The target is a DUF4440 domain-containing protein from Nocardia.

Target sequence: MTESPRSPGRTGELDIAAEIERVHDLLATWLGSAASPRVLDRFAAAHDEDFSMVTAEGTVVCKRDLLSGLHRARNSRPGLVIEVSEVETLRSDGDTTVARFVECQRDTTGQDHRRTTAVLRVDPDLSYRWITVQETAVTAPD

Starting binder sequence: SKKKSEEFEKMMKLALKYLDADDYANAFRTGYIIYRKFLKPSGIFLSIRNFYIFFFNLLKELKKKQ

Predicted starting complex, target first:
Amino acid sequence: MTESPRSPGRTGELDIAAEIERVHDLLATWLGSAASPRVLDRFAAAHDEDFSMVTAEGTVVCKRDLLSGLHRARNSRPGLVIEVSEVETLRSDGDTTVARFVECQRDTTGQDHRRTTAVLRVDPDLSYRWITVQETAVTAPD
Amino acid sequence: SKKKSEEFEKMMKLALKYLDADDYANAFRTGYIIYRKFLKPSGIFLSIRNFYIFFFNLLKELKKKQ
Repeated sequence: MTESPRSPGRTGELDIAAEIERVHDLLATWLGSAASPRVLDRFAAAHDEDFSMVTAEGTVVCKRDLLSGLHRARNSRPGLVIEVSEVETLRSDGDTTVARFVECQRDTTGQDHRRTTAVLRVDPDLSYRWITVQETAVTAPD
Repeated sequence: SKKKSEEFEKMMKLALKYLDADDYANAFRTGYIIYRKFLKPSGIFLSIRNFYIFFFNLLKELKKKQ
């Protein structure tokens, strides 16, 4: 008799882990294949117009420069897979969410791990918008 | 080591050759190998989102000095 139709429709789509996975799937598809330009467009649309990130070397990169670099990097990591794990909501207050997660970048040459803190806003249409990220390399697993 | 320095220089020249040919995919594939082999072990960390900006600018600066 068990049904599972009781999932809230659009509330179920407001899922921070799913959003983080979605954006990293877009990124892996863009870098890992001869992807359609729409893939990069969708990646870009997830980010606020004032989006910035702090790189591992401490440089602040704006949305425009990020996208310019990614545009040139289409298919530069053939077969790249990015797996997201250990998603934590650090704060959810008003329309703002602060999350932390691990990403594992894997291809035929090996894998890398990053731990990332991200700030996202929820727009009135209940979609996420990425405000900023900061990444740190994961040097050794326990 | 002397061998690692020579390999690094050889791979940087290969990446620049791809860039000169407008073969960005192979330039950045070579750049990623350089990162993993030489930069990451020396303590330099690059974000996947920024790697391409960083490496592209590095290659452009090397080209200016030729």

Every structure and every effect on binding described here is predicted by computation, not measured.

## Trial 1: Y35F and L46I

The starting binder, the first reference, receives Y35F in helix 2 and L46I in the following loop. It has no reliable pose, so neither old residue has assignable contacts. The pair is predicted to weaken binding. The variant is also unplaced, leaving no contacts to explain the result. Only replacements that improve on the reference carry forward, so these are dropped.

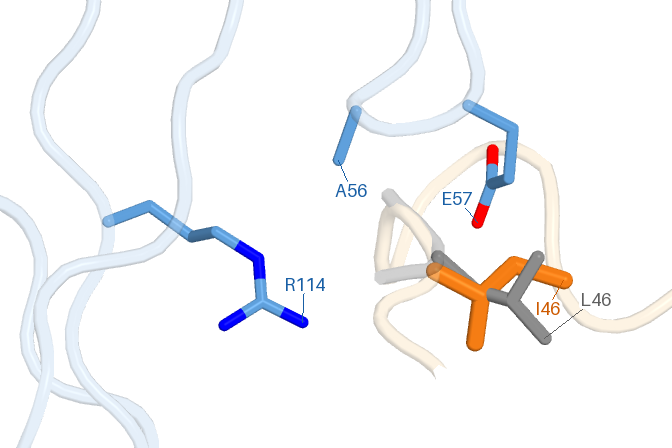
L46I near target A56, E57 and R114, with the old side chain gray, the new one orange and target residues blue. Only one of the repeated predictions is pictured each time, with dashes for its possible hydrogen bonds; a bond that most other predictions lack is treated as absent in the text.

## Trial 2: A25P and Y35D

Both replacements fall in binder helix 2, where the contacts of A25 and Y35 are undefined. Predicted binding weakens, and again no dependable pose emerges. Proline and aspartate are generally poor helix formers, which may contribute.

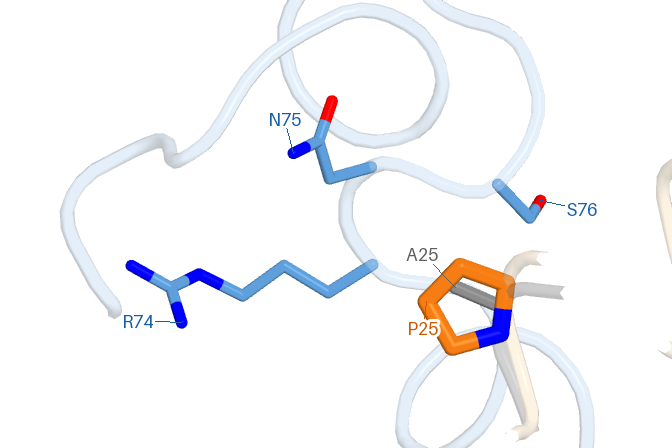
A25P beside target R74, N75 and S76.

## Trial 3: I53L and F56Y

Binder I53 and F56, both in helix 3, likewise have no established partners. Replacing them is predicted to strengthen binding, and the variant becomes the reference. A pose is now defined, with L53 against target D65 and Y56 against target R72. Leucine suits helices better than isoleucine, and tyrosine offers a more polar ring to an arginine, but either replacement could be responsible.

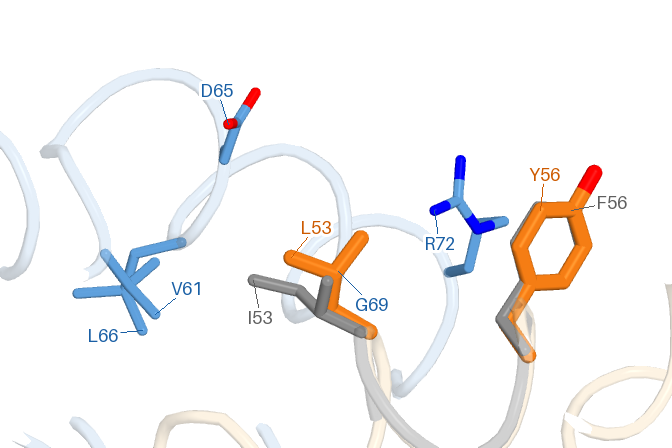
I53L and F56Y with target V61, D65, L66, G69 and R72.

## Trial 4: F28Q and I48A

Binder F28, in helix 2, rests on target R72 and A73, while I48, in the loop, touches target L31 and Q105. These replacements are predicted to weaken binding greatly. The pose becomes uncertain, plausibly because two separate contact patches lose nonpolar surface at once.

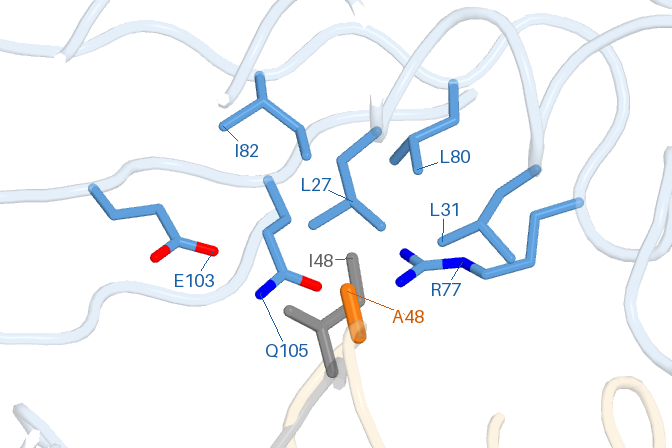
I48A among target L27, L31, I82 and Q105.

## Trial 5: S47Q and Y52P

Binder S47, in the loop, touches target T55 and hydrogen-bonds to target E135 and the A56 backbone. Binder Y52, in helix 3, lies against target L31, G69, L70 and A73. Together the replacements are predicted to strengthen binding greatly, and both join the reference.

Q47 packs against target M53, T55 and E135 and hydrogen-bonds to the backbones of V54, A56 and E135. P52 keeps the tyrosine's partners except L31. Elsewhere, binder I48 reaches target L27 and binder Y35 bonds to target D112, while a few contacts disappear, including binder R49's bond to target H24. Glutamine's reach probably lets it bridge more backbone groups, and proline may steady the start of helix 3, though their contributions cannot be separated.

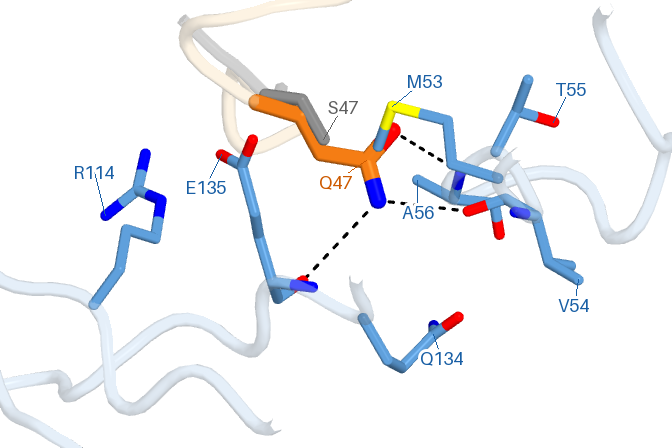
S47Q with target M53, V54, T55, A56 and E135.

## Trial 6: I48N and R49M

In the binder loop, I48 sits among target L27, L31, I82 and Q105. Binder R49 lies along target F43, F51, M53 and V133 and hydrogen-bonds to H47. Both use their backbones to bond with target E135. The replacements are predicted to weaken binding sharply, and no reliable pose remains. Asparagine probably suits the largely nonpolar pocket poorly, and methionine lacks arginine's polar tip.

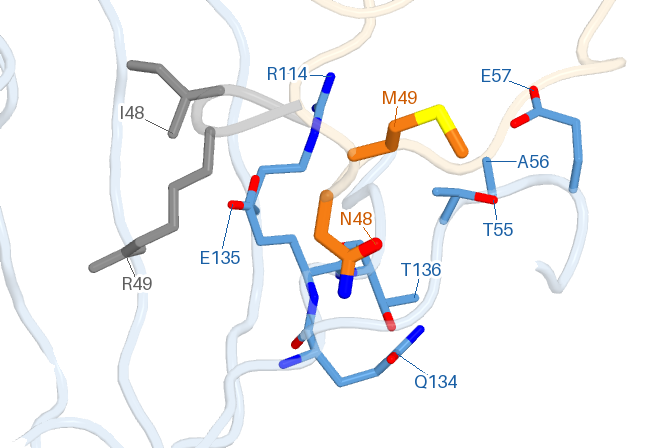
I48N and R49M overlaid on the reference pose, near target T55, R114 and E135.

## Trial 7: Y32L and I48S

Binder Y32, in helix 2, leans on target S76 and R77, and binder I48 occupies the pocket by target L27 and L31. A large loss of binding is predicted. The binder adopts a different pose, in which neither new residue keeps a stable target contact. Losing both a ring and a hydrophobic anchor may leave too little to hold the earlier arrangement.

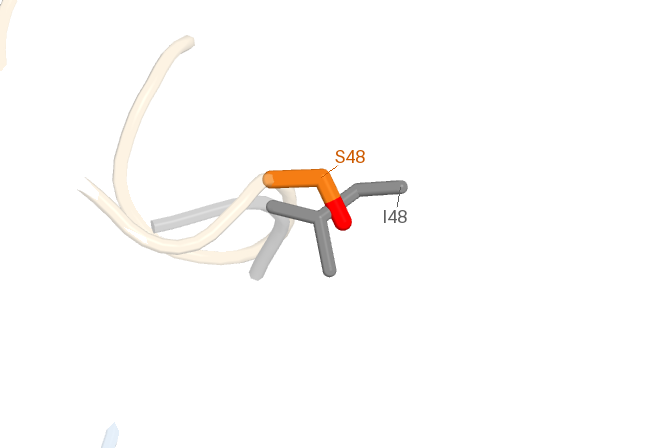
I48S with the old binder overlaid on the new pose, where no target residue is near enough to draw.

## Trial 8: F28Q and R49F

Binder F28 covers target R72 and A73, while binder R49 runs past target F43 and M53 and bonds to H47. This combination is predicted to weaken binding severely. The variant cannot be placed with confidence. Both trials containing F28Q end this way, hinting that the ring matters, although neither tests it alone.

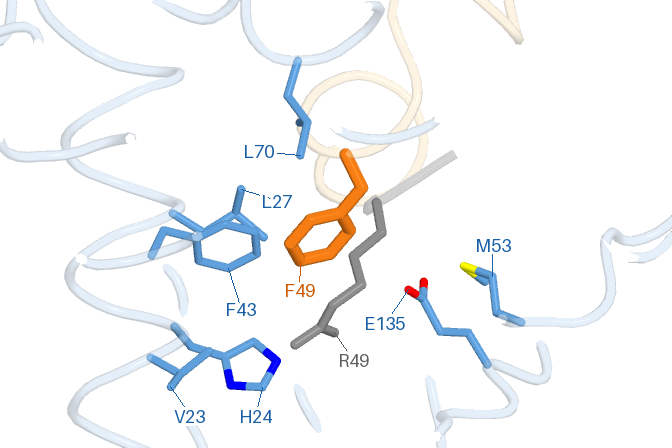
R49F overlaid on the reference pose, among target H24, L27, F43 and M53.

## Trial 9: F45N and I48A

Binder F45, in the loop, contacts target A137 and T139, and binder I48 fills its pocket. Predicted binding becomes much weaker. N45 retains only target A137 and A48 only target L27, while binder Y35 loses its bond to target R114. Alanine seems too short to span the pocket, with the lost ring possibly adding to the cost.

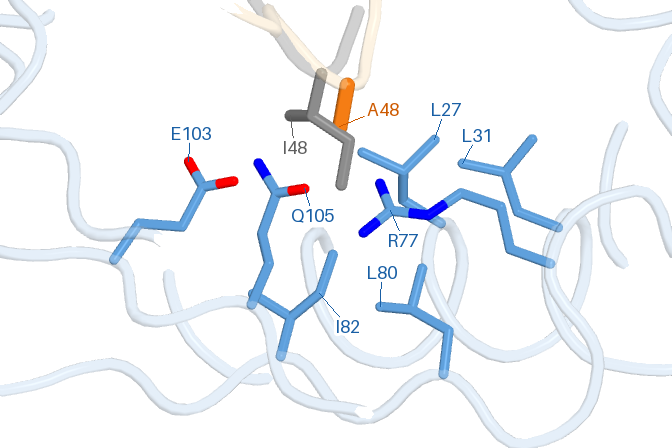
I48A with target L27, L31, I82 and Q105.

## Trial 10: Q47S and I48A

Binder Q47 bridges the target backbone at V54, A56 and E135, next to the pocket-filling I48. Shortening both is predicted to weaken binding substantially. S47 keeps only a hydrogen bond to target E135, and A48 touches only target Q105. Binder R49 trades target F43 and H47 for a bond to H24 and a salt bridge with E103. These new polar contacts apparently cannot make up for the loop's lost fit.

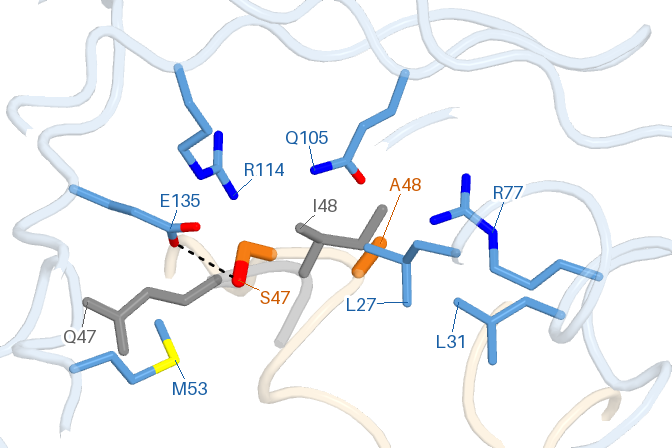
Q47S and I48A near target L27, L31, M53, Q105 and E135.

## Trial 11: F45N and R49F

Binder F45 lies on target A137 and T139, and binder R49 combines nonpolar packing with its bond to target H47. The pair is predicted to weaken binding, though less than trial 9, which shares F45N. N45 again keeps only target A137. F49 nestles among target F43, H47, F51, M53, L66, L67 and L70, but position 49 loses its hydrogen bonds, and binder Q47 loses its bond to the target E135 backbone. The site can evidently house a ring, which points toward F28Q as a cause of the lost pose in trial 8.

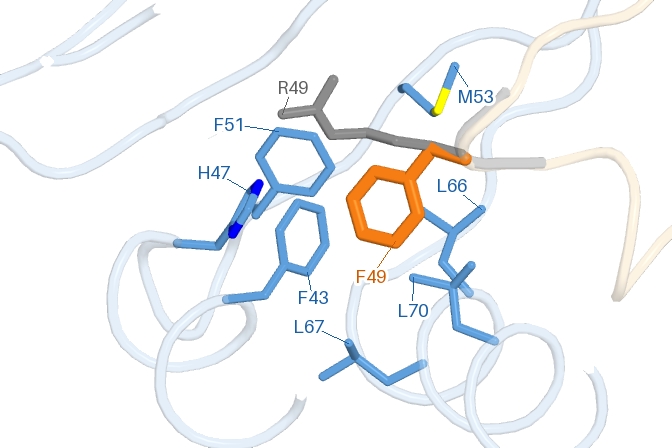
R49F surrounded by target F43, H47, F51, M53, L66, L67 and L70.

## Trial 12: Y32P and Y35Q

In binder helix 2, Y32 touches target S76 and R77, and Y35 hydrogen-bonds to target D112 and R114. The replacements are predicted to weaken binding markedly, leaving no trustworthy pose. A mid-helix proline probably distorts this face, and glutamine may fall short of tyrosine's partners.

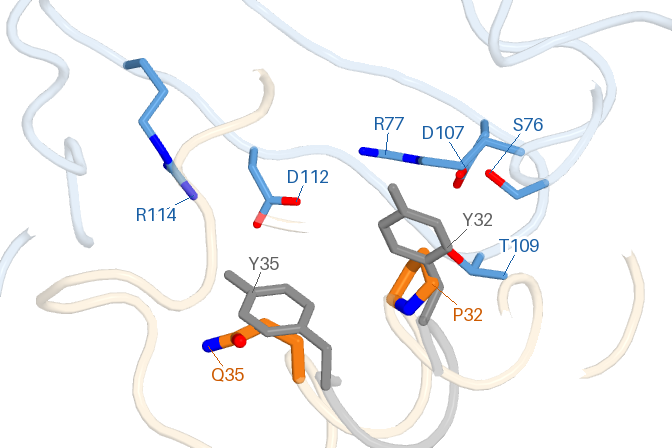
Y32P and Y35Q facing target S76, R77, D112 and R114.

## Trial 13: R29W and F45L

Binder R29, in helix 2, bonds to the target N75 backbone and rests on S76 and P78. Binder F45 covers target A137 and T139. Binding is predicted to be far weaker, and the pose is unresolved. Tryptophan may be too bulky and rigid to mimic arginine along this loop, while leucine offers less surface than phenylalanine.

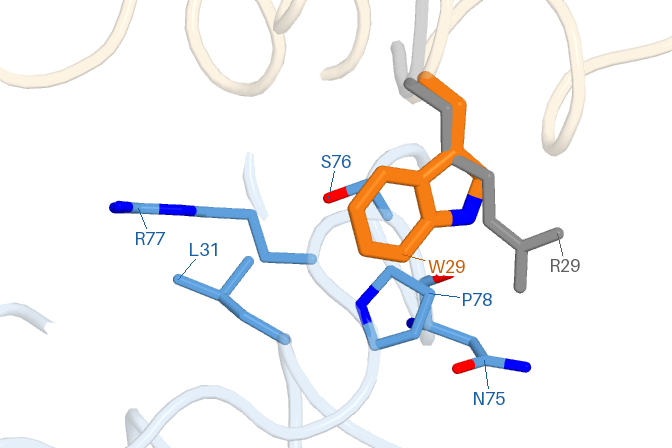
R29W overlaid on the reference pose, beside target N75, S76, R77 and P78.

## Trial 14: F28D and L46F

Binder F28 sits against target R72 and A73, and binder L46 bonds through its backbone to target R114. The predicted result is a steep weakening of binding, with no convincing pose. Aspartate might seem a good partner for R72, but the ring's broad surface may matter more than charge. L46F could also disturb the loop.

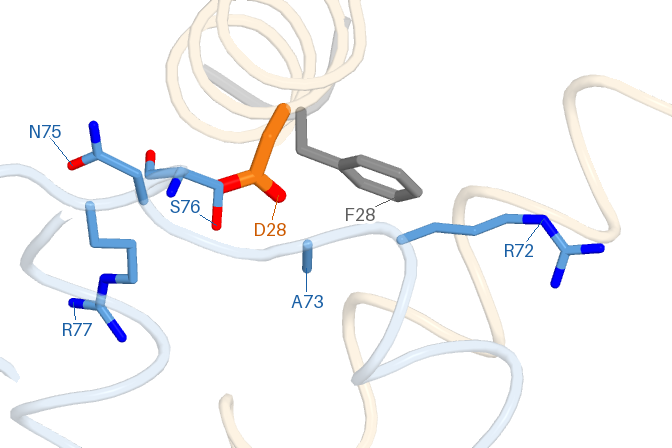
F28D overlaid on the reference pose, near target R72, A73 and R77.

## Trial 15: Q47Y and L53Y

Binder Q47 holds its network of bonds to the target backbone, and binder L53 touches target V61 and D65. Introducing two tyrosines is predicted to weaken binding greatly. No pose is well supported. A likely reason is that tyrosine cannot reproduce the bonding geometry of glutamine's amide.

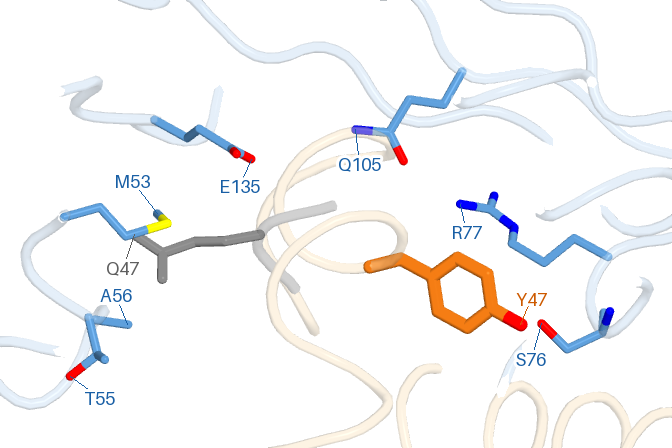
Q47Y overlaid on the reference pose, among target M53, T55, A56 and E135.

## Trial 16: R36L and L53Y

Binder R36, in helix 2, forms salt bridges with target D107 and D112, bonds to T109 and touches G110, close to the like-charged R77. Binder L53 meets target V61 and D65. Predicted binding weakens. L36 keeps only packing with target T109, and binder Y35 loses its bond to target R114. Y53 preserves leucine's partners, which suggests that the lost salt bridges matter most here, and that Q47Y was the larger problem in trial 15.

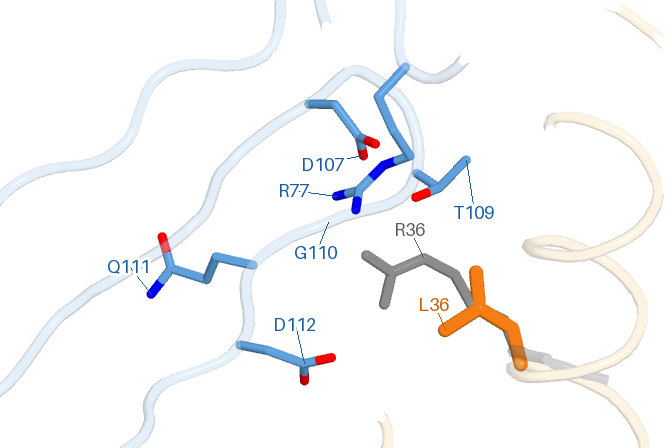
R36L with target R77, D107, T109, G110 and D112.

## Trial 17: F28W and K40V

Binder F28 contacts target R72 and A73, and binder K40, in helix 2, forms a salt bridge with target D112. The two replacements are predicted to weaken binding heavily, and the pose becomes uncertain. Valine cannot pair with the acid, and tryptophan may overcrowd phenylalanine's site.

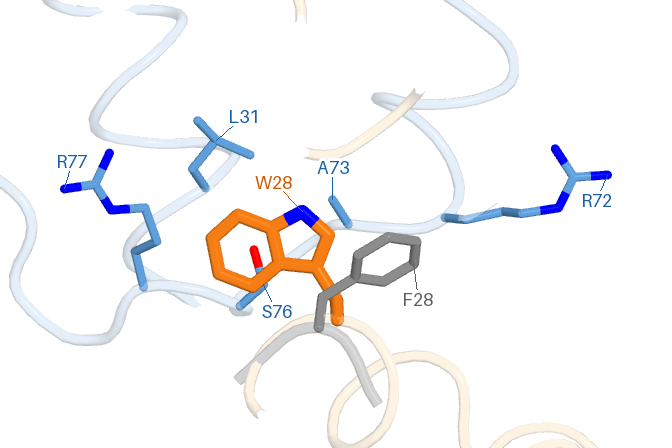
F28W overlaid on the reference pose, near target L31, R72, A73 and R77.

## What the target asks of a binder

The best design is the reference from trial 5, carrying S47Q, Y52P, I53L and F56Y. It has a confidently modelled interface and is predicted to bind far more strongly than the start.

Final binder sequence: SKKKSEEFEKMMKLALKYLDADDYANAFRTGYIIYRKFLKPSGIFLQIRNFPLFFYNLLKELKKKQ

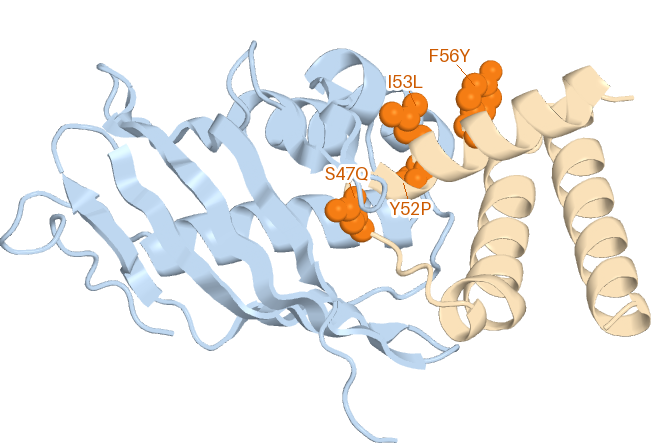
The final complex, with the target pale blue, the binder pale orange and the replaced side chains as orange spheres.

Because replacements came in pairs, the preference at each position is an inference. The predictions favor a binder loop with an amide at Q47 for the target backbone and a branched hydrophobic side chain at I48 for the pocket of target L27, L31 and I82. They also favor a long, polar-tipped R49 reaching target H47, and a ring at F45 over target A137 and T139.

In binder helix 2, they favor rings at F28 and Y32 against the target's R72 to R77 stretch, with R29 alongside. Binder Y35 supplies hydrogen bonds to target D112 and R114, while R36 and K40 bring positive charge to the acidic patch of target D107 and D112. In helix 3, they favor a compact P52 against target G69 and L70, L53 by target V61, and Y56 on target R72.

The changes to avoid, on these predictions, are small or polar residues at binder position 48, shortening Q47 or making it aromatic, giving up F28, putting proline in helix 2, and removing the charges that face the acidic patch.